# Fitting a minibinder to the helices of an ESAT-6-like protein

The site on this ESAT-6-like protein from Mycobacterium posed a problem of shape and polarity. Its helices presented a long strip of aliphatic and aromatic side chains, interrupted by glycines and bordered by glutamates, and a small helical binder had to match that uneven surface. All structures and binding changes described here were computational predictions, not experimental observations.

Target sequence: MATESGNARPAPQLSVDVAGVITSAKGIDVVNTEIKEAFAQLKREADAVIKGSWTGTAADKVHDGWREWQDGAGKITRALDQVNGLVAQAAQQFQQSDEAN

Starting binder sequence: SSLSEREKRRALYRILFKGEFLVVYKLKGVLSPEKVEEIAEEFKESIKKIAGGDDEDMEEAKKEALEEVKAEIAANQ

The binder's first helix ran from target W54 to I35, while its second lay along the target from V62 to I76. Each mutant was made from, and compared with, the current lead, meaning the best design up to that point.

## I50M

Binder I50, in helix 2, rested against target V62 and G65. Replacing it with methionine increased predicted affinity, and this mutant became the current lead. M50 kept both partners, while binder I47 gained target W69 and binder L12 traded target V62 for V49. The flexible, unbranched chain may have let the helices settle more comfortably.

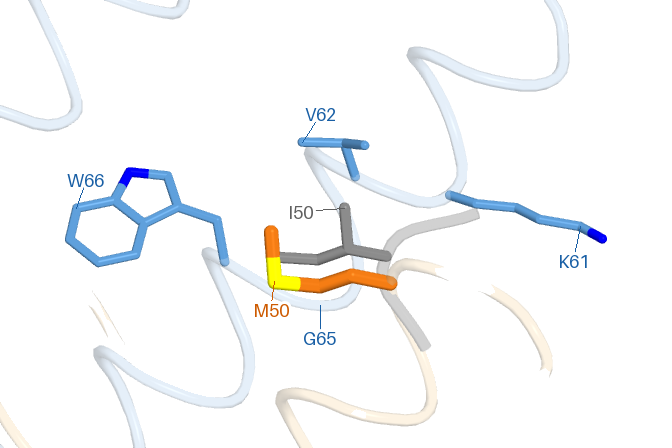
Binder I50M, with the old side chain in gray, the new one in orange, and target K61, V62, G65 and W66 in blue. The close-ups each come from a single predicted structure, whose polar contacts are dashed; only those that persist from model to model count as bonds in the text.

## R9H, L31Y and M50F

Binder R9 touched target W54 and V62, L31 touched V16 and V21, and M50 touched V62 and G65. Predicted affinity decreased sharply with these substitutions. H9 and F50 retained their partners, whereas Y31 moved to target I28 and L80. Rigid rings may have fitted poorly, though no single substitution could be blamed.

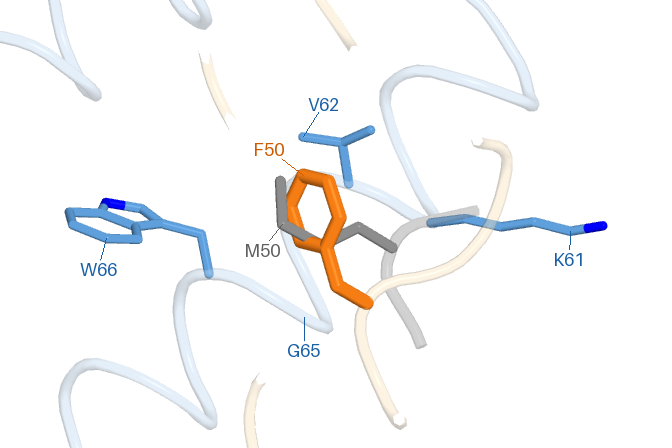
Binder M50F beside target K61, V62, G65 and W66.

## L27Y

Near the end of helix 1, binder L27 leaned on target I35. Tyrosine here was expected to reduce affinity. It added target V31 and L80 and a hydrogen bond to N32, but binder K26, V30 and I47 each lost packing. The larger ring probably made its contacts at the expense of others.

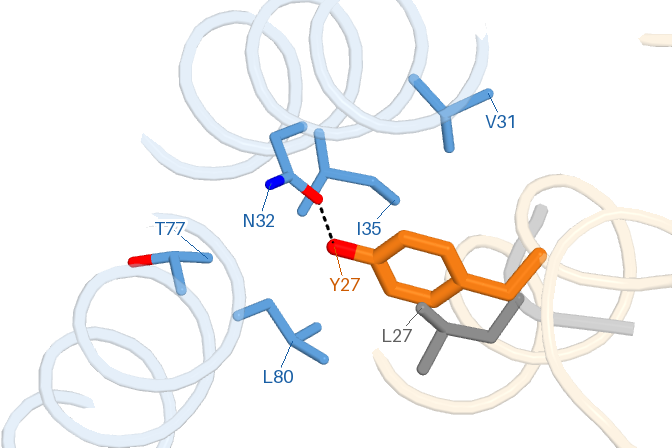
Binder L27Y among target V31, N32, I35 and L80.

## K8F, R9L and G29Q

In helix 1, binder K8 and R9 flanked target W54, also reaching V49 and V62 respectively; binder loop residue G29 grazed target I22 and T23. The mutant showed a large decrease in predicted affinity. F8 and L9 kept the same partners and Q29 brushed target V31, but binder L12 lost target V49 and W54, suggesting that the new groups disturbed nearby packing.

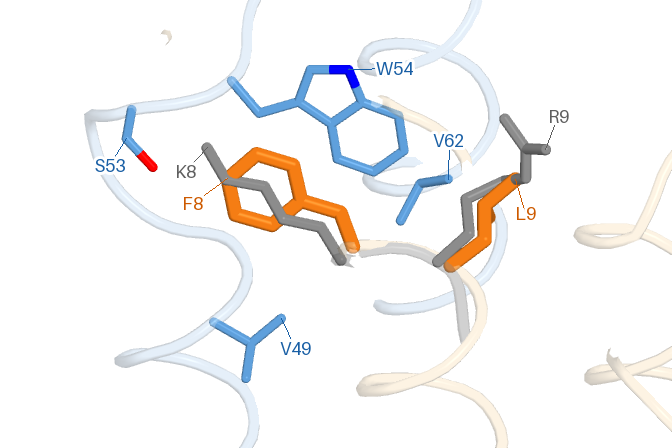
Binder K8F and R9L near target V49, W54 and V62.

## L12Q and L16W

Two helix 1 leucines changed: binder L12, against target A46, V49, I50 and W54, and binder L16, against target W66 and W69. Predicted affinity decreased. W16 stayed on both tryptophans and added target G65, but Q12 packed only against target V62. A polar amide plausibly suited the nonpolar cluster poorly, although tryptophan's bulk may also have contributed.

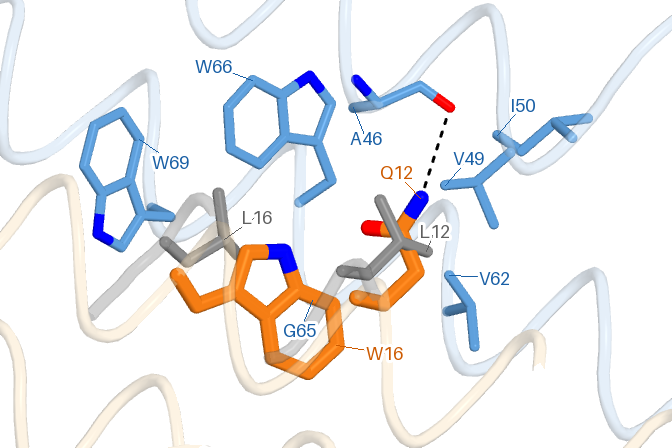
Binder L12Q and L16W with target A46, V49, I50, V62, W66 and W69.

## A11L and E42T

Binder A11 in helix 1 met target V49, and binder E42 in helix 2 met target L14. Together the substitutions were expected to reduce affinity. L11 found no additional partner, T42 made no lasting contact, and binder R9 and L12 lost target V62 and V49 respectively. The larger L11 may have crowded its neighbor.

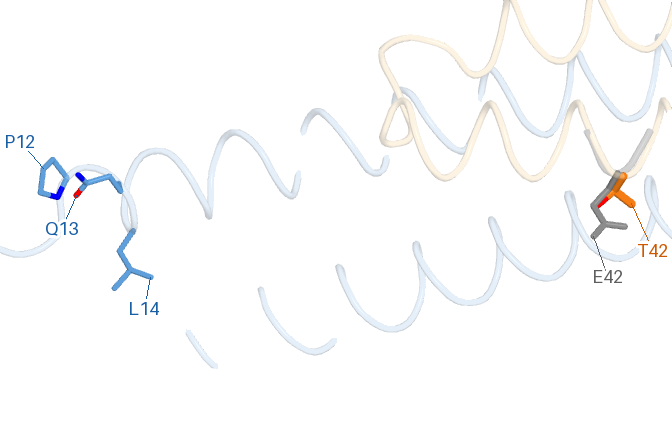
Binder E42T near target P12, Q13 and L14.

## E5L, L16D and L31S

Binder E5 lay against target W54, L16 against W66 and W69, and L31 against V16 and V21. Predicted affinity decreased steeply. The binder could not be placed reliably, so its new contacts were unknown. Putting a charged aspartate against two tryptophans was a plausible cause, but it was not tested alone.

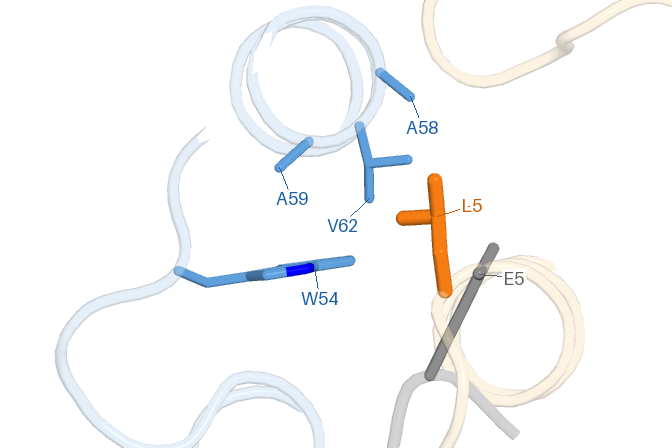
Binder E5L with target W54, A58, A59 and V62.

## V23M

Binder V23, in helix 1, contacted target I35 and F39. Methionine left predicted affinity essentially unchanged and was not carried forward. It kept target F39 and exchanged I35 for I76, apparently an even trade between hydrophobic contacts.

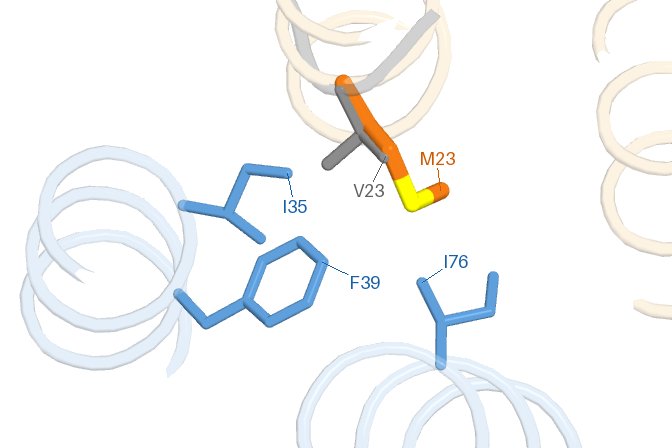
Binder V23M among target I35, F39 and I76.

## K26Q and K28Y

Binder K26 formed a salt bridge with target E34 and lay along I35, while binder K28, in the loop, skimmed target I22. Replacing both lysines was expected to reduce affinity greatly. No dependable bound arrangement emerged. Losing the charge pair may have mattered, although the tyrosine's effect could not be separated.

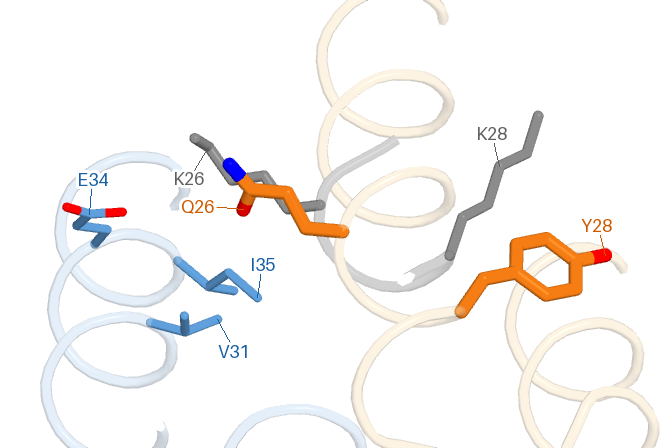
Binder K26Q and K28Y with target V31, E34 and I35.

## L16H

Binder L16, the partner of target W66 and W69, was changed alone to histidine. Predicted affinity decreased. H16 touched both rings and had a backbone hydrogen bond to W69, yet binder S46 and I47 lost that tryptophan. The flat, more polar imidazole probably supported the surrounding packing less well than leucine.

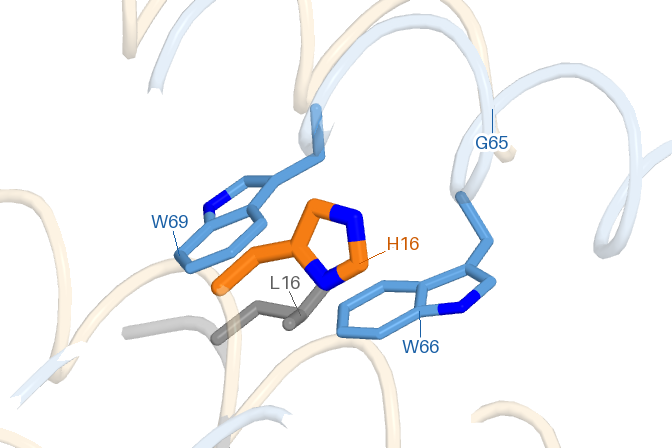
Binder L16H beside target G65, W66 and W69.

## L31I, E42P and F43K

Binder F43, in helix 2, covered target W69, G72, A73 and I76; binder L31 and E42 touched the target's N-terminal stretch. This combination was expected to reduce affinity. K43 retained only target W69 and I76, and neither I31 nor P42 held a stable contact. Lysine likely covered the patch poorly, and proline may have strained the helix.

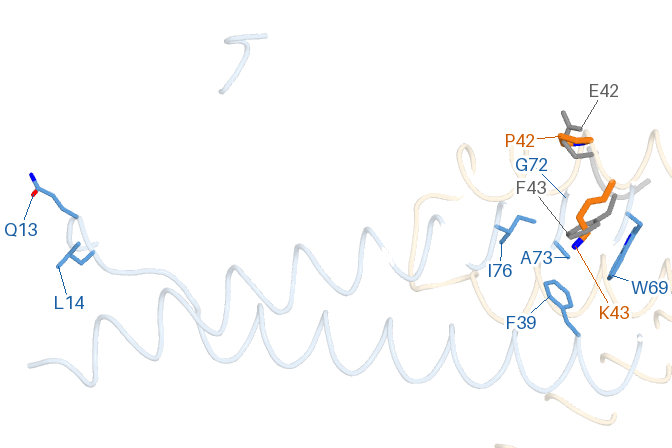
Binder F43K and E42P near target L14, W69, G72, A73 and I76.

## L12S, F43E and K49M

Binder L12 and F43 occupied the hydrophobic patches around target V49 and W69, and binder K49 formed a salt bridge with target E68. A large decrease in predicted affinity followed. S12 made only glancing contacts, E43 kept just target I76, and M49 had no consistent partner. Weakening two nonpolar anchors and removing a charge pair probably compounded the loss.

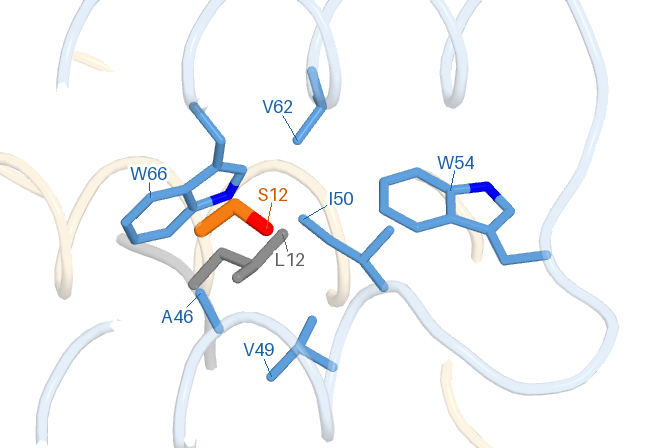
Binder L12S among target A46, V49, I50, W54, V62 and W66.

## F43Y

This substitution added a hydroxyl to binder F43, the ring lying over target W69, G72, A73 and I76. Predicted affinity decreased. Y43 hydrogen-bonded to the backbone of target A73 but no longer packed against G72 or A73. The bond apparently did not repay the lost fit and the cost of taking a hydroxyl out of water.

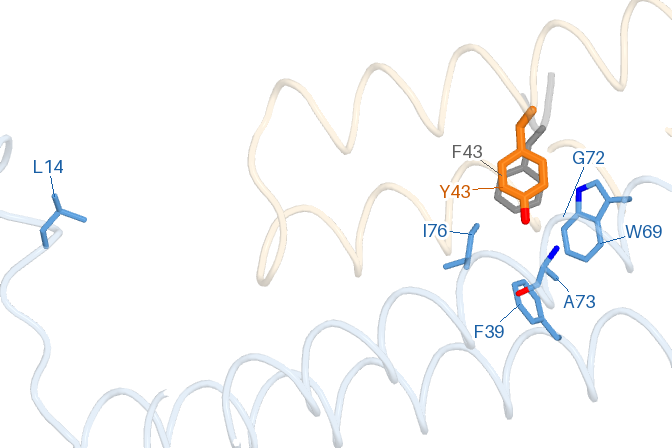
Binder F43Y against target W69, G72, A73 and I76.

## E5D, V30L and G52L

Binder E5 touched target W54. In the binder's loops, V30 met target T23 and V31 and shared a backbone hydrogen bond with I22, while G52 had no regular partner. The three substitutions were expected to enhance affinity, and all joined I50M in the current lead.

D5 hydrogen-bonded to target W54 and reached A58, L30 kept target V31, and L52 gained target A58 and K61. Fuller coverage around target A58 was a plausible explanation, though the gain belonged to the set.

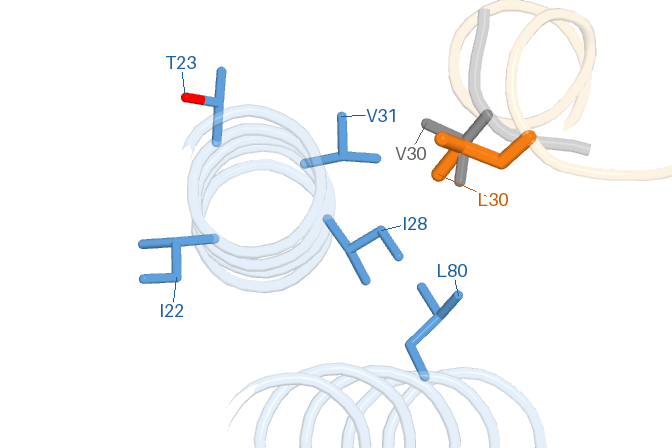
Binder V30L near target I22, T23, I28 and V31.

## L12M and A65G

Binder L12 now contacted target A46, V49, I50 and V62, whereas binder A65, in helix 3, made no sustained contact. Predicted affinity increased, and both substitutions entered the current lead. M12 kept those partners and added target W66, while binder R9 gained target W54 and a hydrogen bond to the A58 backbone. Methionine's longer nonpolar reach seemed the likelier cause, but a contribution from A65G could not be excluded.

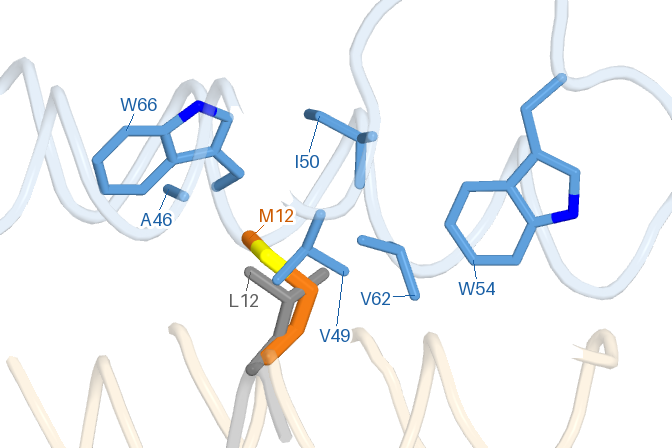
Binder L12M among target A46, V49, I50, V62 and W66.

## K8Y and L27Y

Binder K8 lay along target V49 and W54, and binder L27 against target I35. Two tyrosines here were expected to reduce affinity. Y8 kept its partners, while Y27 left target I35 for V31, L80 and a hydrogen bond to N32. Binder K26 again lost packing against target E34, suggesting the same disturbance seen with L27Y alone.

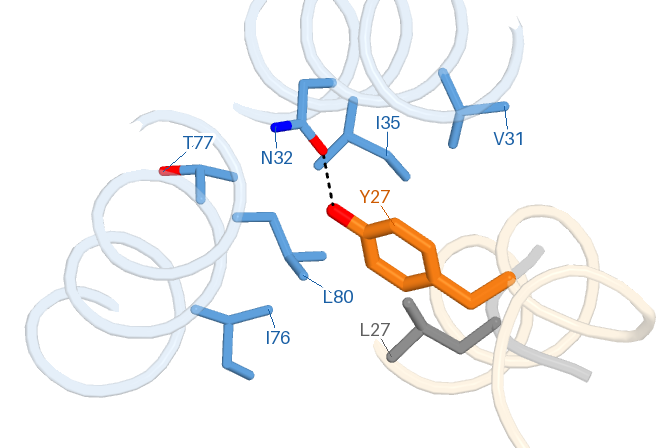
Binder L27Y with target V31, N32, I35 and L80.

## The final design and what the predictions favored

The best design carried E5D, L12M, V30L, I50M, G52L and A65G. Its predicted affinity was far higher than that of the starting binder, and its interface was modelled with confidence.

Final binder sequence: SSLSDREKRRAMYRILFKGEFLVVYKLKGLLSPEKVEEIAEEFKESIKKMALGDDEDMEEAKKEGLEEVKAEIAANQ

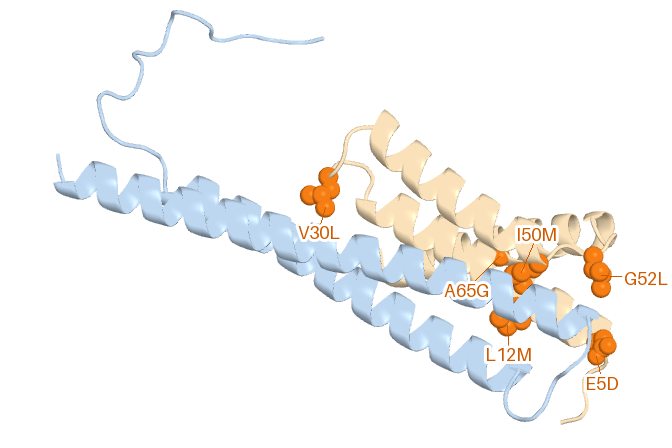
The final complex, with the target in pale blue, the binder in pale orange, and side chains that differ from the start as orange spheres.

The predictions favored a closely fitted nonpolar core. On the binder, this meant methionine at 12 reaching from target A46 to W66, leucine at 16 against target W66 and W69, phenylalanine at 43 over target G72 and A73, and methionine at 50 beside target G65. Near target I35, binder position 23 accepted valine or methionine, and 27 did better with leucine than tyrosine.

At the edges, the favored binder paired K18, K26 and K49 with target E45, E34 and E68 respectively. It surrounded target W54 with D5, K8 and R9, and placed loop leucines at 30 and 52, although none of these positions was tested alone.

The predictions argued against polar or charged side chains at binder positions 12, 16 and 43 and, less directly, against aromatic rings at 8 and 50. A new hydrogen bond was not enough when it came at the cost of existing packing.